The target is an HD/PDEase domain-containing protein from Lewinellaceae, and the sequence shown may be just one domain of it. The binder, a nanobody, is modelled against a site made of helices and neighbouring loops.

Target sequence: MNTHRNSILYRAGRYVTQLLIHQLPKDRVFHNLHHTINVTQGALKIGREEQLTEEELEVVMLAAWFHDTGHIRTYTGHEEVSAEIARRWLEGEQYPPDRIDAVVRCIEVTTMPQHPKTKLEAVICDADLYHLSFNTYDHYQEMLREEWRRELGIDVSDEDWNQQNAAFLSGHRYFTDYGRRTLESRKSV

Starting nanobody: EVKLVESGGGLVQPGGSLRLSCAASGRREGIFLQGWYRQTPGKQRDLVAGIFKSGSIQYGDSVKGRFTISRDNTKNTVYLQMNSLKPEDTAVYYCAALYAYRGGGPRYLYWGQGTQVTVSS

Backbone model:
């Protein structure tokens, strides 16, 4: 992927990084810059394995950068806000309108429950849940639990938390061929 | 997607009682927590009471001992009995459902339309 200083992906990465550093609430201990970076890494890896073109990779990578930016303004419904932020920034960069629409659709499809209808949408959805395949998955689960406590006031017991996570993992399936072929086997059971 | 319909709000004098109802319909599979939040102008929504799929219950500190949450699984309805109401309980009360449909990733909190509760003499 081309990340030269003049590329739109480089400028998007700089913009989103500064936006999250300066405006993201401190209580977003899961939905933060580190998560965004993980999703961009997943989008690149999964997109390459799914043989996306360079233009398709650019769209999904832009979606990955922007997909959680709405957390600067809201906890629930952040996907719509994220899409608005992405659209306005991309318009200011004079990005082609039909490609802006594709980025926005990719962001919007990350809304749970996810129902991707295209390969690009499937890639971003798998990237959004890339961390399910990490050896450090338990760490990210505890970060989300703590975020719930801080943002929603919810103190989930160990029993309820463990039961909820087991139910999710048992019901979750990756959408892409790479996700099903490779990432499924890496998920904790 | 789940649809949440609240009822039971209104005007009541200090010391009075109200009972809120929240009927859930649509896609209810995967709901991990149902409950009530409240919001005053200019403030974030605060947890009032929640009931987990397991039956475990959590109350906000300011309402503990005065409010009681309950659930009727045959009617898919969650109730909030609010007793000994105070002027500081005045707020818009929102029914909420938290999906744990996709554990580990972002979870989704659905909201009802809200019902006004006003406690004044």

All structures and binding changes here are computed predictions, not experimental observations. Residues are numbered sequentially along each chain, without an antibody numbering scheme.

At the start, the binder's F32, L33, F52 and L98 cover a hydrophobic patch formed by the target's W148, I154 and V156. Beside it, binder Y37 and Q58 hydrogen-bond to the target's backbone, and binder S54 to the target's D160.

## Round 1: CDR1 and CDR3

What happens when L33F in CDR1 joins Y101W, R102I and P106S in CDR3? Predicted binding is stronger, and this design becomes the running best.

Y101 and R102 only grazed the target. Now, in a shifted pose, W101 lies against the target's M112 and F168, and I102 against Q141, N165 and F168. F33 keeps the leucine's contact with target I154, while position 106 stays loosely engaged. Better hydrophobic coverage around F168 is a plausible reason, though no single mutation can take the credit.

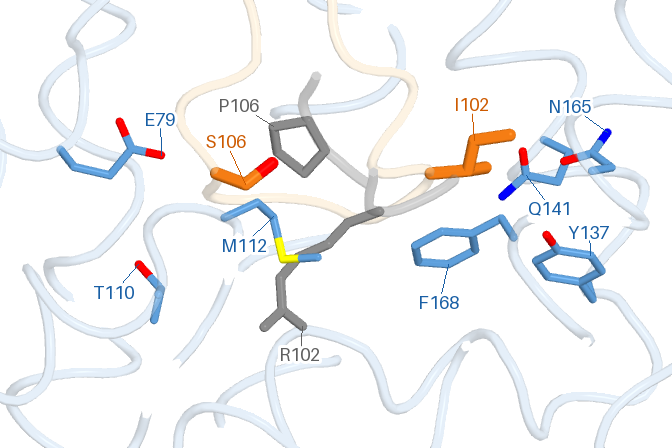
R102I and P106S, with the old binder laid onto the new pose: old side chains are gray, new ones orange, and target residues, including M112, Q141 and F168, blue. Here and below, any dashes link polar atoms that lie close in one sampled model; the text follows the consensus of the predictions, so the two can differ.

## Round 2: positions 107 and 108

How does CDR3 respond to R107V and Y108K? Predicted affinity rises, and both mutations are carried forward.

R107 formed a salt bridge with the target's E80, and Y108 touched H31 and hydrogen-bonded to Y75. The pose shifts again, setting V107 against the target's Y75 and W148 and letting K108 bond to the backbone of M112. Binder I102 also reaches W148, and the backbones of G103 and G105 bond to target H131 and H31, respectively. A closer fit along the loop may outweigh the lost salt bridge.

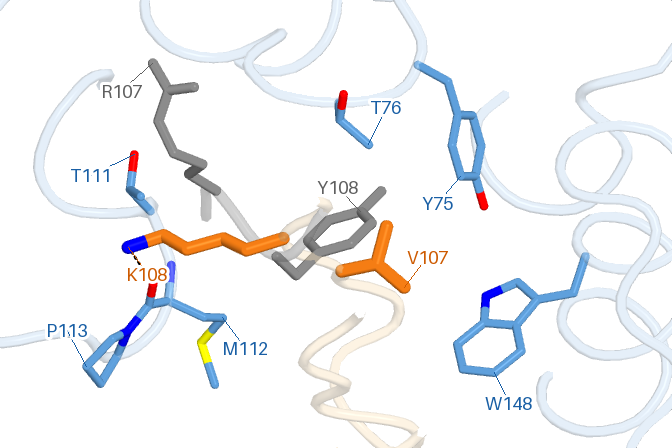
R107V and Y108K near target Y75, M112 and W148, with the old binder laid onto the new pose.

## Round 3: positions 100 and 104

What comes of enlarging two small CDR3 residues through A100H and G104I? Predicted binding is much weaker, so the running best stands.

A100 rested on the target's W148 and bonded through its backbone to Q164, whereas H100 merely brushes Q164 and F168. I104 gains packing on target L129 and F168, but binder I102 and K108 lose their hydrogen bonds. The added bulk may unseat the loop.

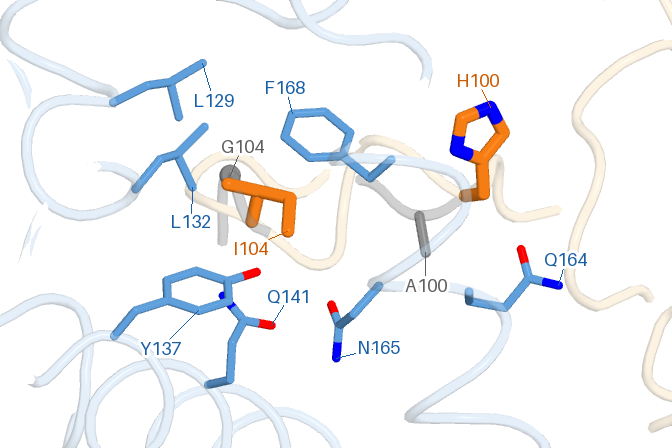
G104I and A100H near target L129, Q164 and F168.

## Round 4: positions 102 and 105

Does the conservative I102L, paired with G105N, make a difference? The pair underperforms in silico and is dropped.

Leucine meets the same target residues as isoleucine, W148, W161, Q164 and N165, but lacks its backbone hydrogen bond to Q141. N105 keeps the glycine's bond to target H31 and adds contact with F30. The missing bond might explain the decline, although the two mutations cannot be separated.

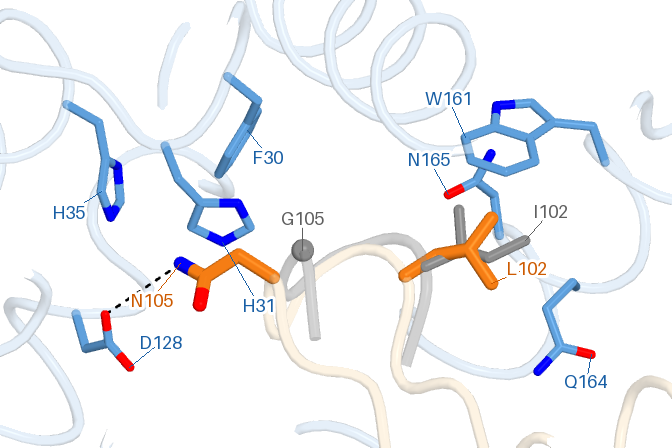
I102L and G105N near target F30, H31, W161 and N165.

## Round 5: positions 56, 100 and 106

And S56N in CDR2, together with A100M and S106G in CDR3? This set is predicted to boost binding and gives the new running best.

M100 gives up the alanine's backbone bond to target Q164 but spans W148 and I154, while binder F32 and L98 come away from W148. A flexible, nonpolar methionine may suit this patch better than short alanine or polar histidine. N56 keeps the serine's bond to target D160. G106 largely releases target M112, and G105 loses its bond to H31, yet neighbouring V107 gains target T76 and L152. Any of the three mutations could contribute.

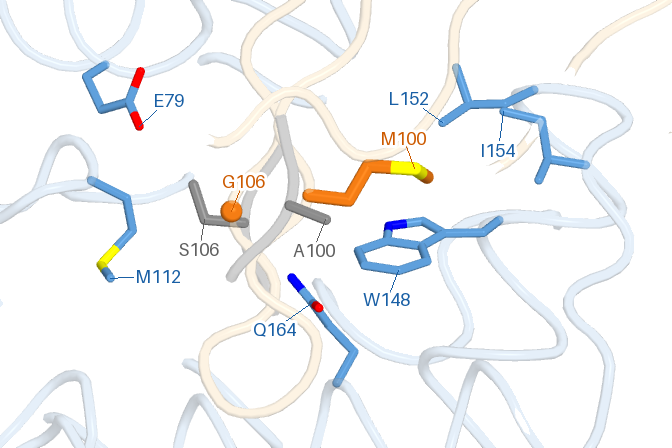
A100M and S106G near target M112, W148 and I154.

## Round 6: positions 32 and 33

What if CDR1 becomes more polar through F32R and F33Y? Predicted affinity falls sharply, and neither is kept.

R32 retains the target's Q164 but loses V156, while Y33 still meets I154. Binder N56 gains a bond to target S157, but M100 leaves I154 and V107 leaves T76. Polar groups are costly to bury, which may count against them beside this hydrophobic patch.

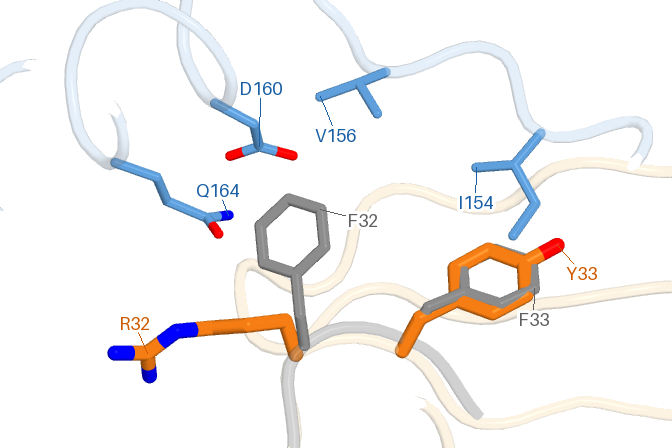
F32R and F33Y near target I154, V156 and Q164.

## Round 7: positions 32, 101 and 108

How does redistributing aromatic rings with F32L, W101I and K108W turn out? It is predicted to be very damaging, leaving the running best unchanged.

L32 no longer reaches the target's V156, and I101 holds M112 but loses P113 and F168. W108 preserves the lysine's hydrogen bond and adds packing along target T111 to P113. That gain apparently cannot replace what the two original rings covered.

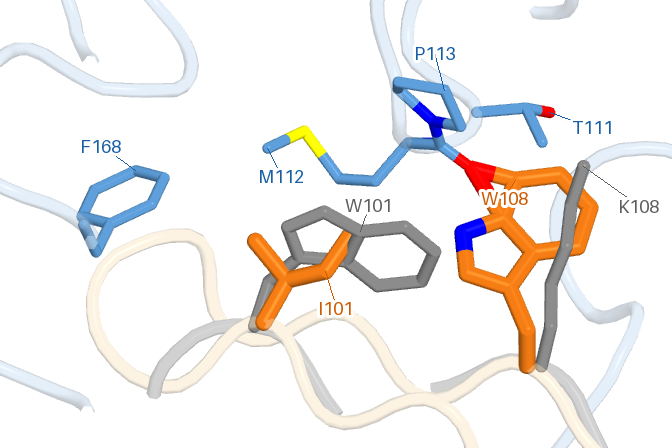
W101I and K108W near target T111, M112, P113 and F168.

## Round 8: positions 57 and 58

What do I57T and Q58N do in CDR2? Predicted binding is about the same, and the pair is not adopted.

Position 57 has no lasting contact with the target in either form. Q58 bonded to the backbone of target G153 and D155 and lay against D155. The shorter N58 keeps only the bond to D155, which may be enough here.

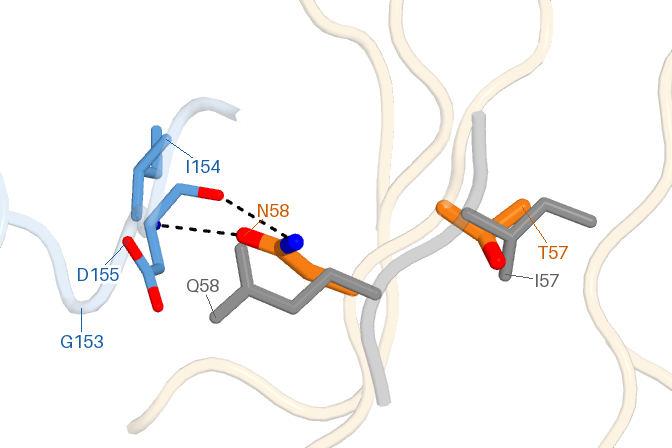
Q58N and I57T with target G153, I154 and D155.

## Round 9: positions 53, 58 and 109

Does the answer change when Q58N comes with K53S and L109I? The trio is predicted to be tolerated, with no real gain, so the running best stays.

N58 again bonds to the target's D155 backbone. K53 had no steady partner, and S53 only skims target Q164. I109 sits on target T76 as leucine did, and binder L47 picks up G153. The interface changes little, consistent with the outcome.

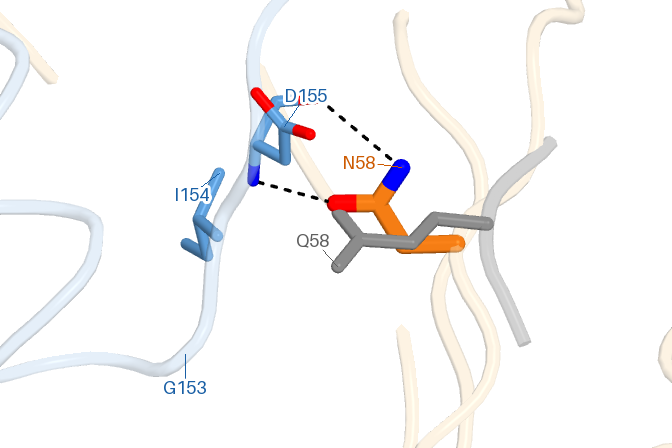
Q58N beside target G153, I154 and D155.

## Round 10: positions 101 and 102

What follows from W101V and I102M, both of which keep CDR3 hydrophobic? The design underperforms heavily in silico and is set aside.

The pose shifts, leaving both residues packed only on the target's M112. Position 101 loses P113 and F168, and position 102 loses its bond to Q141 and its place among W148, W161, Q164 and N165. Binder G103 also lets go of target H131. Shape seems to matter here as well as hydrophobicity.

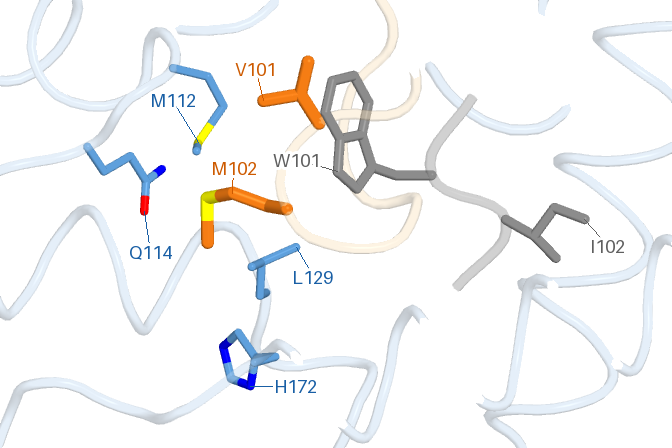
I102M and W101V near target M112, Q114 and L129, with the old binder laid onto the new pose.

## Round 11: positions 58 and 106

How does Q58N fare alongside G106F? Predicted affinity falls, and the running best is retained.

Where glycine hardly touched the target, F106 presses on M112, D128 and L129, but binder W101 loses P113. N58 again keeps only its bond to target D155. Since Q58N appeared in two neutral rounds, suspicion falls on the phenylalanine, which may restrict the loop, although it is not tested alone.

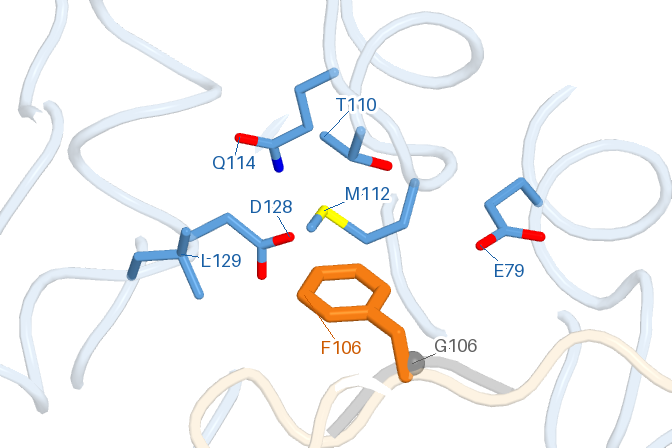
G106F near target M112, D128 and L129.

## Round 12: positions 33, 102, 103 and 107

What is the effect of combining F33Y, I102Q, G103A and V107I? They are predicted to diminish binding greatly, and none is carried forward.

In a shifted pose, Q102 leaves the isoleucine's site by target W148 and W161 for A167, G171 and H172. A103 loses the bond to target H131, and I107 keeps W148 but not Y75, T76 or L152. Y33 stays on target I154. The displacement of CDR3 probably matters, but its cause is not isolated.

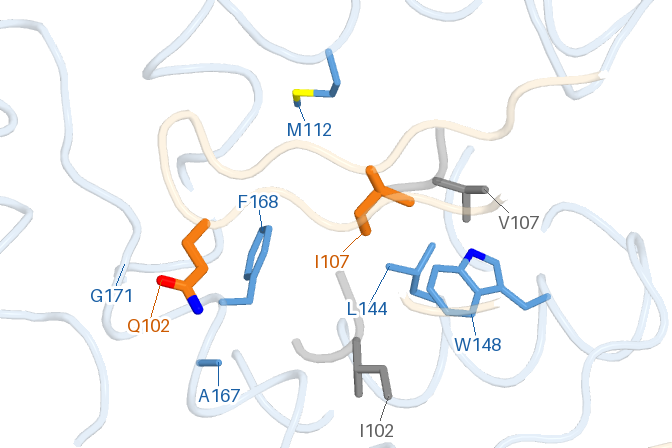
I102Q and V107I near target W148, A167 and G171, with the old binder laid onto the new pose.

## Round 13: positions 103 and 105

Suppose two CDR3 glycines become asparagines, G103N and G105N: what then? Predicted binding is far weaker, so the glycines remain.

N103 trades the backbone bond to target H131 for packing on L132 and bonds to Y137 and Q141. Position 105, formerly in light contact, settles on target F30 and L129. Meanwhile binder M100, W101 and I102 lose I154, F168 and W148, respectively. The new contacts seem to come at the expense of more valuable ones.

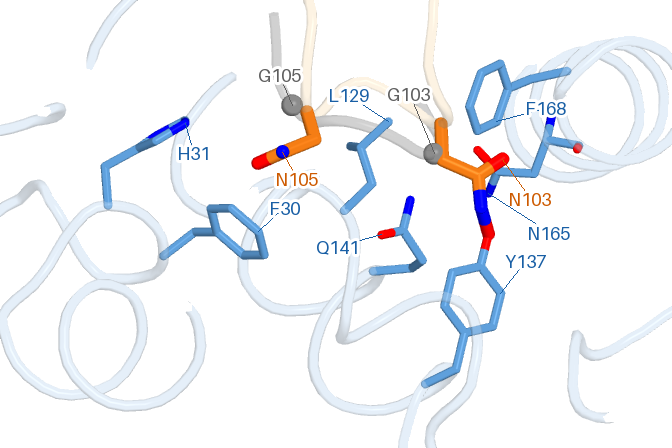
G103N and G105N near target F30, L129, Y137 and Q141.

## Round 14: positions 58 and 108

Where do Q58Y and K108L lead? They are predicted to diminish binding and are not kept.

Both original side chains hydrogen-bonded to the target's backbone, Q58 at G153 and D155, and K108 at M112. Y58 finds no stable contact, and L108 only grazes T111 and M112. Losing these bonds is a likely cost, despite a new one from binder G103 to target Q141.

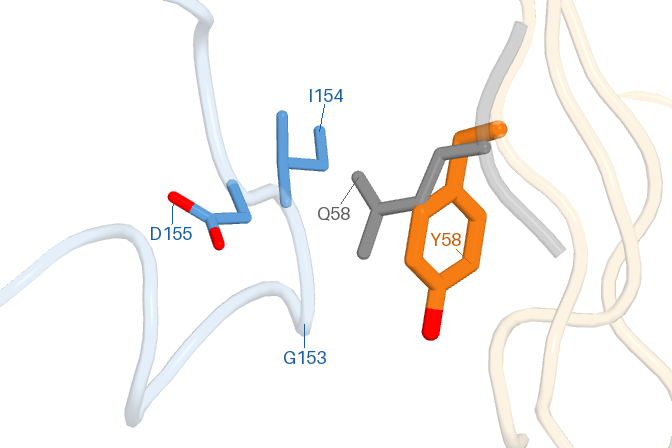
Q58Y with target G153, I154 and D155.

## Round 15: positions 32, 33, 98 and 103

What about F32L and F33P in CDR1, with L98V and G103A in CDR3? Predicted affinity falls steeply, and the running best holds.

L32 exchanges the target's V156 for D160, while P33 and V98 both touch I154. A103 keeps the bond to target H131 this time and adds Y137 and F168, but binder V107 and L109 both leave T76. Smaller CDR1 side chains may cover their patch less well, though the contacts do not fully explain so large a drop.

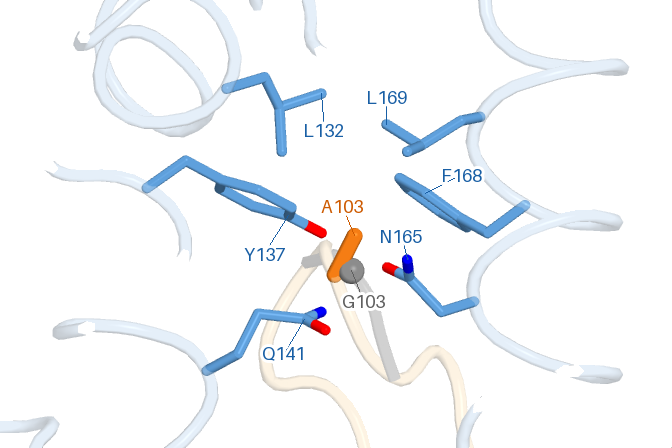
G103A near target Y137, Q141 and F168.

## Round 16: positions 52, 58, 105 and 107

How do F52Y, Q58L, G105S and V107Y perform together? They underperform by a wide margin in silico and are discarded.

Y52 moves from the target's I154 toward D160, and L58 cannot make the glutamine's hydrogen bonds. S105 gains target F30, L144 and H31, while Y107 retains the valine's partners except T76. Binder M100 loses I154 and I102 loses W148, suggesting that the disturbance spreads through CDR3.

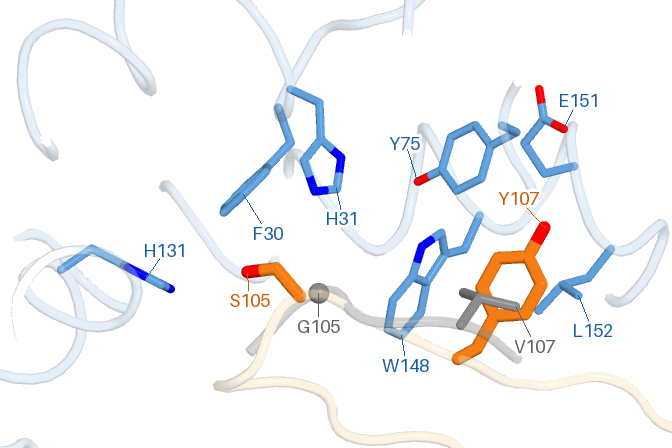
V107Y and G105S near target F30, H31, Y75, W148 and L152.

## Round 17: positions 101, 103 and 109

What results from W101F plus two arginines, G103R and L109R? The combination is predicted to be highly damaging and is not adopted.

R103 replaces the glycine's bond to target H131 with salt bridges to E79 and D128, and R109 stays on T76. However, F101 scarcely reaches target M112 and loses P113 and F168, while binder I102 comes off W148 and W161. The salt bridges apparently do not repay the lost hydrophobic packing.

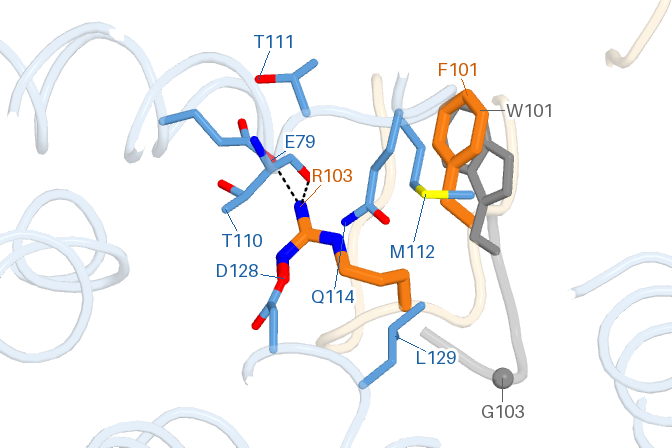
G103R and W101F near target E79, M112 and D128, with the old binder laid onto the new pose.

## What the predictions favor

The best design overall comes from round 5 and carries L33F, S56N, A100M, Y101W, R102I, P106G, R107V and Y108K. Its predicted binding is far stronger than the starting nanobody's, and its interface is modelled with confidence.

Final nanobody: EVKLVESGGGLVQPGGSLRLSCAASGRREGIFFQGWYRQTPGKQRDLVAGIFKSGNIQYGDSVKGRFTISRDNTKNTVYLQMNSLKPEDTAVYYCAALYMWIGGGGVKLYWGQGTQVTVSS

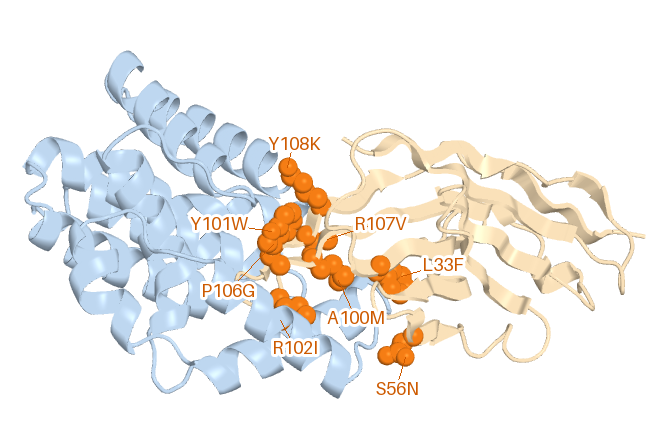
The final complex, with the target pale blue, the binder pale orange and side chains that differ from the start as orange spheres.

Because mutations came in groups, preferences at single positions are inferences. The predictions favor a closely fitted, hydrophobic CDR3: flexible methionine at 100 across the target's W148 and I154, large tryptophan at 101 on M112, P113 and F168, branched isoleucine at 102 by W148 and W161, and compact valine at 107 among Y75, T76, W148 and L152. Phenylalanines at binder positions 32, 33 and 52 cover the target's I154 and V156.

Around this core, they favor hydrogen-bonding side chains: binder S54 and N56 toward target D160, and Y37, K108 and an amide at 58 toward the target's backbone. They disfavor smaller or more polar residues in place of the CDR1 rings, shrinking W101, replacing I102, and adding bulk to the glycines at 103 to 106, where new contacts repeatedly come with losses elsewhere in the loop.